The target is a septation protein of the SpoVG family from the Nitrospinae/Tectomicrobia group, or possibly one domain of it. The site combines several strands with neighbouring loops and presents both aromatic and charged side chains.

Target sequence: MSSLQITDVKVYPFDTTGAGGKIKAFAEVVFNDALLIKGLKVVQGTGGGLFVSFPTQRSREGHFHELVVPLDNSIREMIRKKVIEEYKKLE

The binder is a nanobody (VHH), which starts as: EVQLVESGGGLVQPGGSLRLSCAASDYTDDTLFDGWYRQAPGKGREFVAAIIEDAEEIYADSVKGRFTISRDNSKNTVYLQMNSLRAEDTAVYYCAAIIDSRKIKKYWGQGTQVTVSS

Structure prediction before any mutation:
Amino acid sequence: MSSLQITDVKVYPFDTTGAGGKIKAFAEVVFNDALLIKGLKVVQGTGGGLFVSFPTQRSREGHFHELVVPLDNSIREMIRKKVIEEYKKLE
Amino acid sequence: EVQLVESGGGLVQPGGSLRLSCAASDYTDDTLFDGWYRQAPGKGREFVAAIIEDAEEIYADSVKGRFTISRDNSKNTVYLQMNSLRAEDTAVYYCAAIIDSRKIKKYWGQGTQVTVSS
Repeated sequence: MSSLQITDVKVYPFDTTGAGGKIKAFAEVVFNDALLIKGLKVVQGTGGGLFVSFPTQRSREGHFHELVVPLDNSIREMIRKKVIEEYKKLE
Repeated sequence: EVQLVESGGGLVQPGGSLRLSCAASDYTDDTLFDGWYRQAPGKGREFVAAIIEDAEEIYADSVKGRFTISRDNSKNTVYLQMNSLRAEDTAVYYCAAIIDSRKIKKYWGQGTQVTVSS
């Protein structure tokens, strides 16, 4: 049984200096050289901390639903850590 | 491959208005970021305004209240309405986009000159 491992991370930052936008970058991750996850975002909270937002879709009823849902908190944390590490290299 | 082409630049007096356009050459339904940047002679490129995920508009503090960004999806065109122009707005204006097609890519236009002088 193979464990999930991130084998590539790409981060696409955009400079909004002087504007205070919360979204700082778009990101993608590849698991096991086999599965590409798109639509991740690096988001800065009001306290300055960085978070990773998962891709969502708006339902016909107007609710937002995550399209990628890590069922294991360790996988969610792995994605968060790798994406934020890569984002910080580009700062 | 997407190409971005700016237009609408020119010479204008202080207090005047201009509308810049940024037309995309291809289908852009998956546009994640539409932005405007500017670069004055001898200075670095600076952020002006953006639409993020065709929803959130953000503006640099130096242009807030004077500039308005918008998008016409039927024309694949992003606009920057610039009102109450000042000499310090003189710059080459560049549009930029982050587009998710097969892969996410960043695109830049070639730039259009805006000159504000009395």

Every structure and binding outcome here is computed, not measured. Numbering is sequential along each chain and follows no antibody scheme. Each candidate is compared with the parent sequence, meaning the best design so far, and a change is carried forward only where stated.

## Candidate 1: D100W

In the binder's CDR3 loop, D100 forms a salt bridge with target K38 but lies near the like-charged target E28. What does D100W do?

It is predicted to weaken binding. Tryptophan rests against target K38 and G39, but this packing and the removal of a like charge apparently cannot make up for the lost salt bridge.

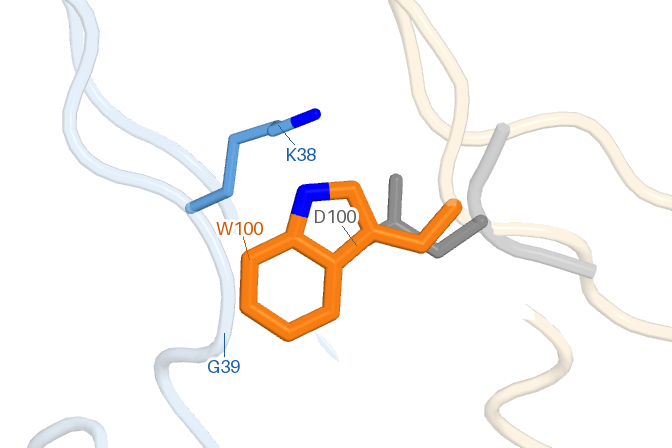
D100W beside target K38 and G39, with the old side chain gray, the new one orange and target residues blue. Throughout, dashed lines are the polar contacts of just the one model drawn; only those that persist from model to model count as bonds in the text.

## Candidate 2: R102N

R102 in CDR3 hydrogen-bonds through its backbone to target K38. How does the shorter, uncharged R102N fare?

Predicted binding stays about the same. Asparagine only grazes target K38, which suggests that the backbone bond contributes little.

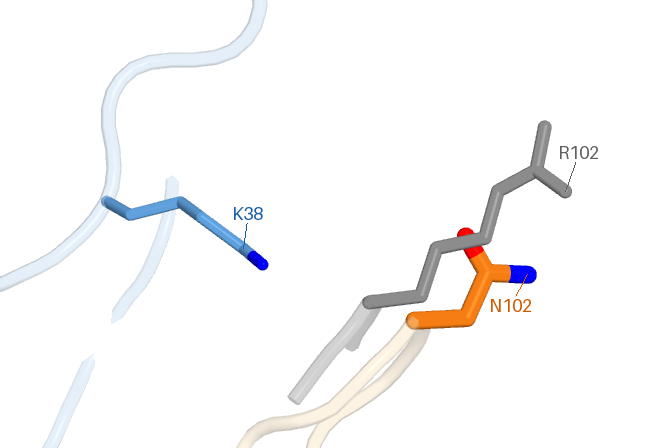
R102N with target K38.

## Candidate 3: K103R

K103 in CDR3 makes only glancing contact with target K38. What follows from K103R, which keeps the positive charge?

The modelled interaction is about as strong as before. Arginine forms salt bridges with target D8 and E28 and packs against E28 and L36, while binder I104 gains a backbone hydrogen bond to target E28. These added contacts leave the lack of improvement unexplained.

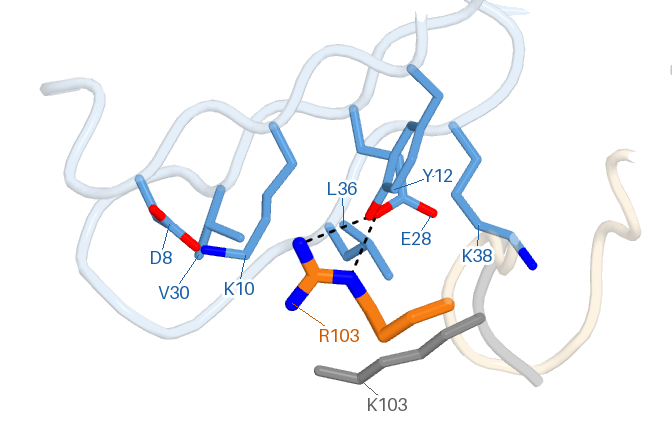
K103R among target D8, K10, Y12, E28, V30, L36 and K38.

## Candidate 4: K103E

K103E reverses the charge of the same binder lysine at the edge of target K38. Does the sign matter?

It makes little difference to predicted binding. Glutamate finds no lasting partner on the target, so the lysine's charge seems dispensable here.

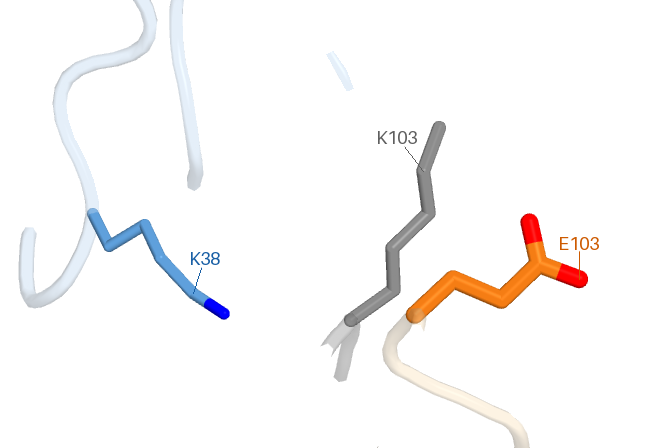
K103E with target K38.

## Candidate 5: I52F

I52 in CDR2 lies against target F14. How does I52F, a larger and aromatic side chain, compare?

This candidate is a poorer predicted binder. The ring touches target F14, I23 and F26, and binder F33 also reaches F26. However, binder E53 loses both its packing against target F26 and its salt bridge to K41. The added bulk probably displaces a useful neighbour.

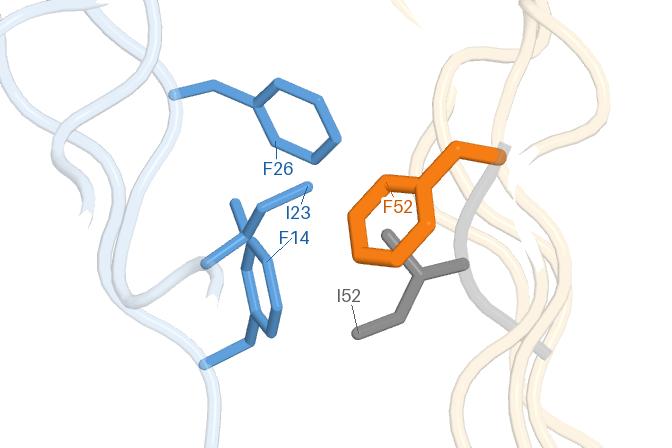
I52F near target F14, I23 and F26.

## Candidate 6: S101R

The backbone of S101 in CDR3 hydrogen-bonds to target K38. What is the effect of S101R?

Predicted binding holds level. Arginine has no consistent contact with the target, so this backbone bond also appears to be expendable.

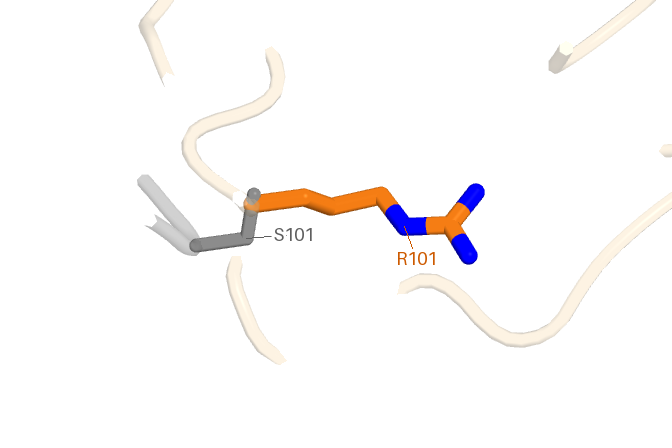
S101R, with no target residue close enough to draw.

## Candidate 7: Y59A

Y59 in CDR2 brushes target G18 and A19. What happens when Y59A removes its ring?

The modelled interaction is essentially unchanged. Alanine brushes the same two loop residues, implying that the ring adds little to the interface.

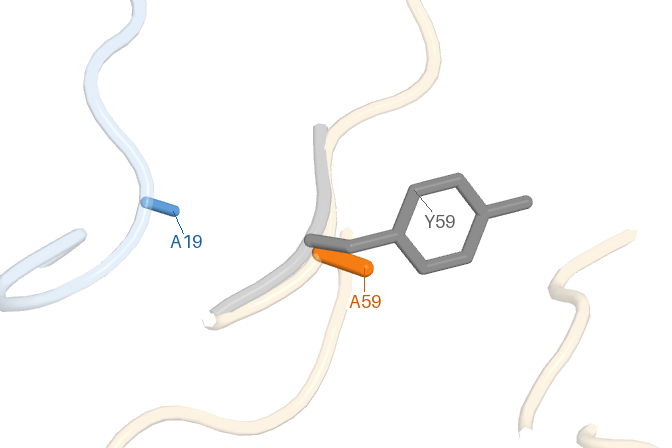
Y59A next to target A19.

## Candidate 8: D100I

D100I puts a branched hydrocarbon in place of the binder aspartate that pairs with target K38 near E28. How does the interface respond?

The modelled interaction gets weaker. Isoleucine packs against target K38, and binder I104 gains a backbone hydrogen bond to target E28. As with tryptophan, the likely cost is the missing charge pair.

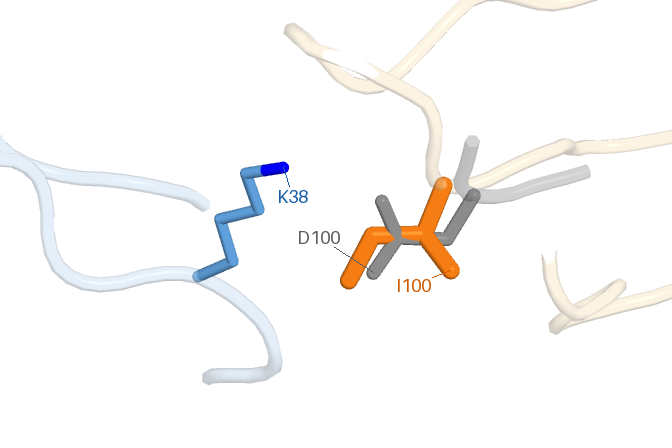
D100I beside target K38.

## Candidate 9: E53L

E53 in CDR2 leans on target F26 and forms a salt bridge with K41. What does the nonpolar E53L bring?

The change is predicted to weaken binding. Leucine still touches target F26, as binder I52 now does too, but it cannot pair with K41. Together with I52F, this points to the salt bridge as worth more than extra packing.

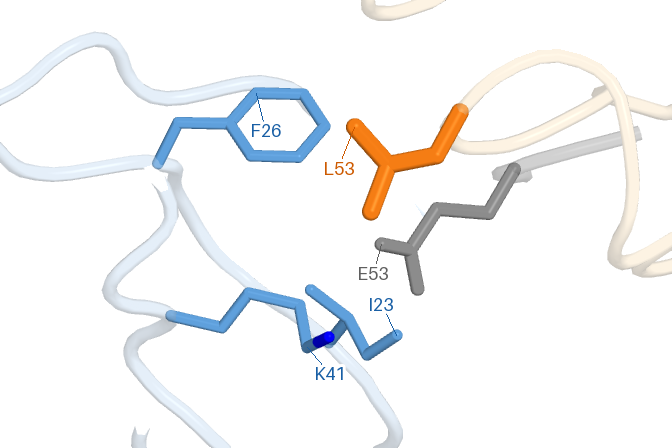
E53L with target I23, F26 and K41.

## Candidate 10: F33M

F33 in CDR1 packs against target F14. How does F33M, trading a ring for a flexible chain, turn out?

It gives a better predicted binder and becomes the parent sequence. Methionine keeps the contact with target F14, and binder I58 gains one with target K22. A pliable hydrophobic chain may let the surrounding surfaces settle together more comfortably.

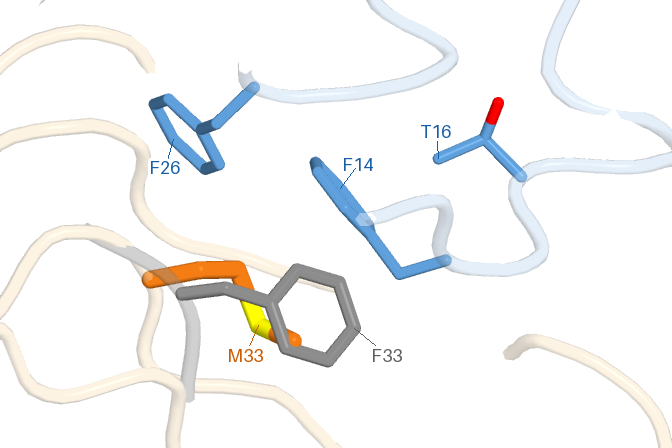
F33M near target F14, T16 and F26.

## Candidate 11: I104L

I104 in CDR3 sits against target Y12 and E28. I104L merely moves a branch along the side chain, so what is the result?

The modelled interaction gets much weaker. Leucine packs against target Y12, F26 and E28 and makes backbone hydrogen bonds to Y12 and E28, yet binder I58 loses target T16 and K22. The new local fit may shift the nanobody at the expense of its hold on the target loop.

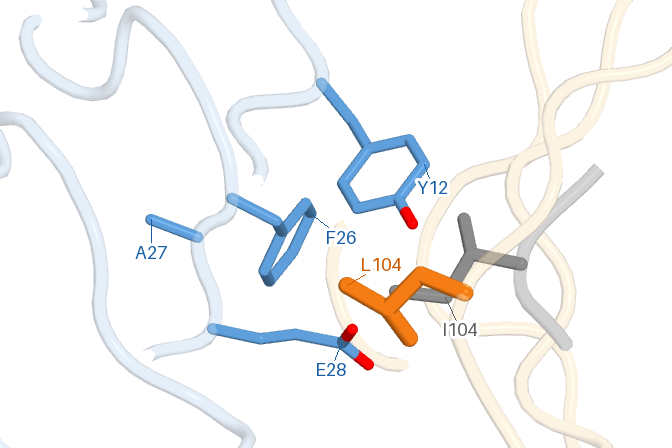
I104L beside target Y12, F26, A27 and E28.

## Candidate 12: K103R with M33

In the parent sequence carrying M33, binder K103 has no stable target contact. What does K103R do in this setting?

Here it is predicted to weaken binding. Arginine again bridges to target D8 and E28 and packs against E28 and L36. Backbone hydrogen bonds also link binder S101 and R102 to target K38, and binder I104 to target Y12. Meanwhile, binder I52 loses target I23, and binder I58 loses target T16 and K22. In this parent, the CDR2 losses may outweigh the CDR3 gains.

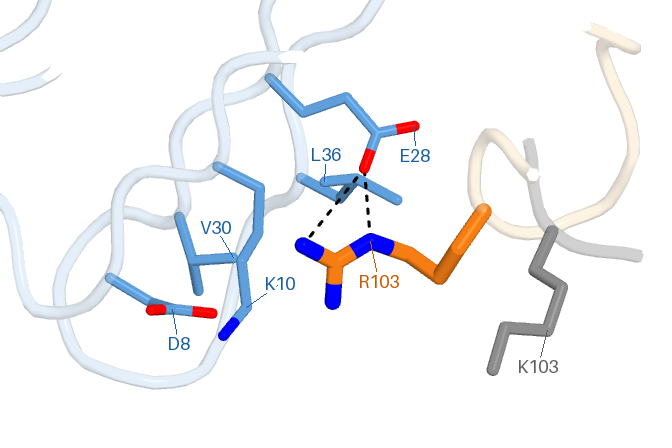
K103R among target D8, K10, E28, V30 and L36.

## Candidate 13: D100F

Binder D100 still pairs with target K38, close to E28. How does the aromatic D100F perform?

It is a far poorer predicted binder, and no reliable bound arrangement emerges. There are no trustworthy new contacts to interpret, but the result agrees with D100W and D100I in suggesting that the salt bridge matters.

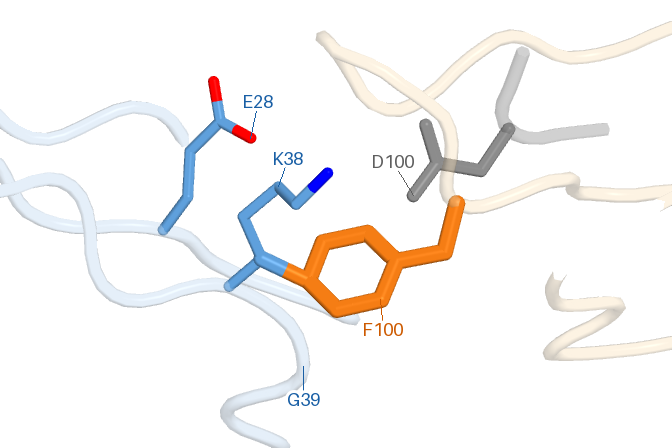
D100F with target E28, K38 and G39.

## Candidate 14: L32W

L32 in CDR1 rests on target F26. What comes of enlarging it with L32W?

The modelled interaction weakens. Tryptophan spans target Y12, F26 and K38, and binder D100 gains packing against K38, but binder I58 loses target K22. The large ring may nudge the nanobody out of its better fit.

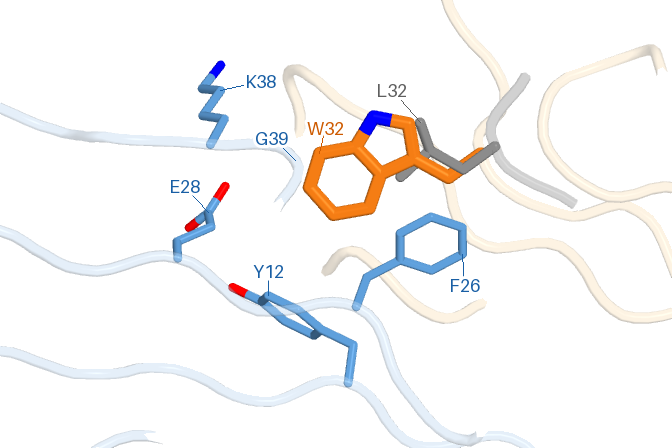
L32W near target Y12, F26, E28, K38 and G39.

## Candidate 15: L32P

L32P exchanges the same binder leucine, which covers target F26, for proline. Which way does the prediction go?

This change is predicted to weaken binding greatly, and the nanobody's placement becomes uncertain. Proline has less reach and restricts the backbone, so it may both give up the packing and distort CDR1.

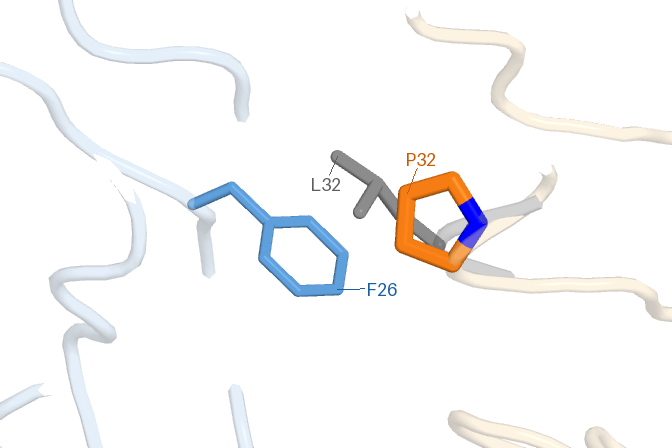
L32P laid onto the parent's pose, with target F26.

## Candidate 16: R102G

In the current parent sequence, binder R102 has no persistent contact with the target. What happens when R102G removes the side chain?

The modelled interaction gets stronger, and this change joins F33M in the parent sequence. Glycine makes no lasting contact either, so contacts do not explain the gain. Its backbone freedom may ease the CDR3 turn, which would fit the neutral result for asparagine, although that came in an earlier parent.

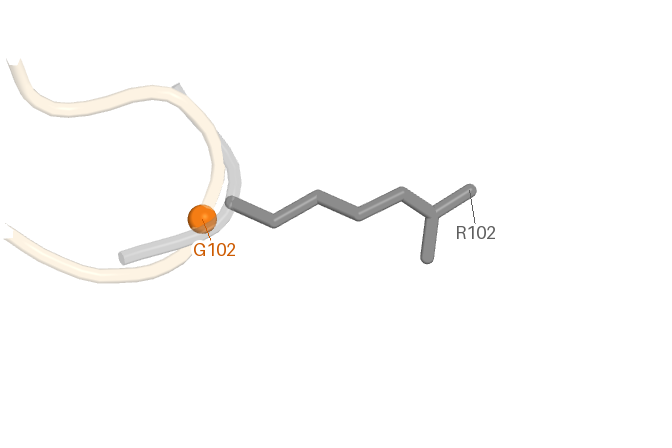
R102G, with no target residue near enough to show.

## Candidate 17: L32D

L32D places a carboxylate where the binder's leucine meets target F26. How does this candidate compare?

It is a much poorer predicted binder, with no dependable placement on the target. A charge is costly to bury against an aromatic ring. All three replacements suggest that this position prefers a medium-sized hydrophobic side chain.

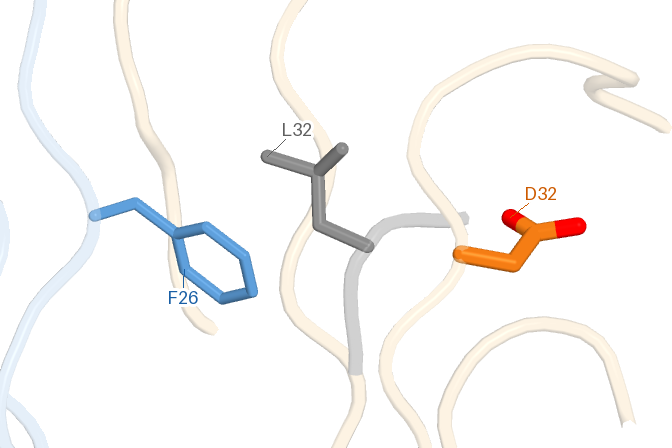
L32D laid onto the parent's pose, beside target F26.

## Candidate 18: K103R with M33 and G102

With G102 beside it, binder K103 still lacks a regular partner on the target. What does K103R do now?

It is predicted to weaken binding. This time arginine does not engage the target steadily either, and the contacts offer no explanation for the decline.

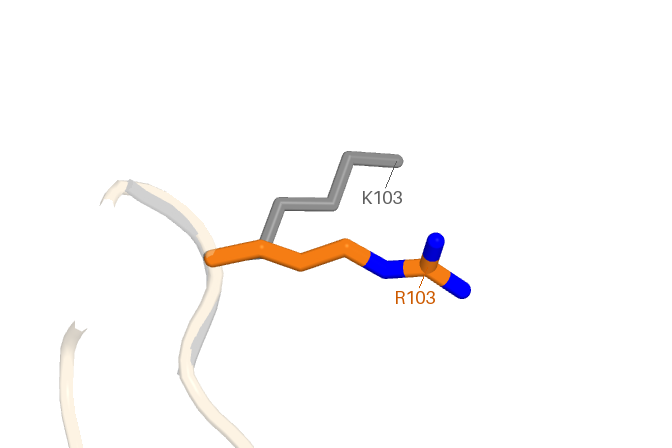
K103R, with no target residue within drawing range.

## What this target wants

The best design carries F33M and R102G. It is a far better predicted binder than the starting nanobody, with moderate confidence in its modelled interface.

Final sequence: EVQLVESGGGLVQPGGSLRLSCAASDYTDDTLMDGWYRQAPGKGREFVAAIIEDAEEIYADSVKGRFTISRDNSKNTVYLQMNSLRAEDTAVYYCAAIIDSGKIKKYWGQGTQVTVSS

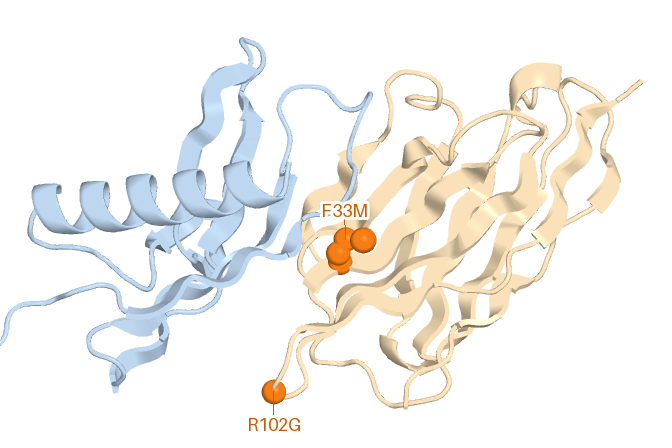
The whole final complex, with the target pale blue, the binder pale orange and the side chains that differ from the start as orange spheres.

The predictions favor a hydrophobic centre in which binder M33, I52 and I98 cover target F14 and F26, with binder L32 also on F26. Medium-sized side chains do better than aromatic ones at positions 32, 33 and 52. Binder I104 extends the packing to target Y12 and E28, where isoleucine is strongly preferred to leucine. Two acidic binder residues flank the centre, E53 pairing with target K41 and D100 with target K38. Away from direct contact, glycine is favored at binder position 102.

The target's loop is held by binder Y37 at D15, F47 at D15, T16 and A19, D61 at G18, and I58 at K22, while binder K106 hydrogen-bonds to the backbone of target P13. These binder positions and I98 are never varied, so their preferences remain untested.

The predictions argue against replacing either salt-bridging acid with a hydrophobic residue, against proline or aspartate at binder position 32, and against arginine at 103 once M33 is present. Above all, they favor preserving the fit across the whole site, since extra contacts in one place often come with losses in another.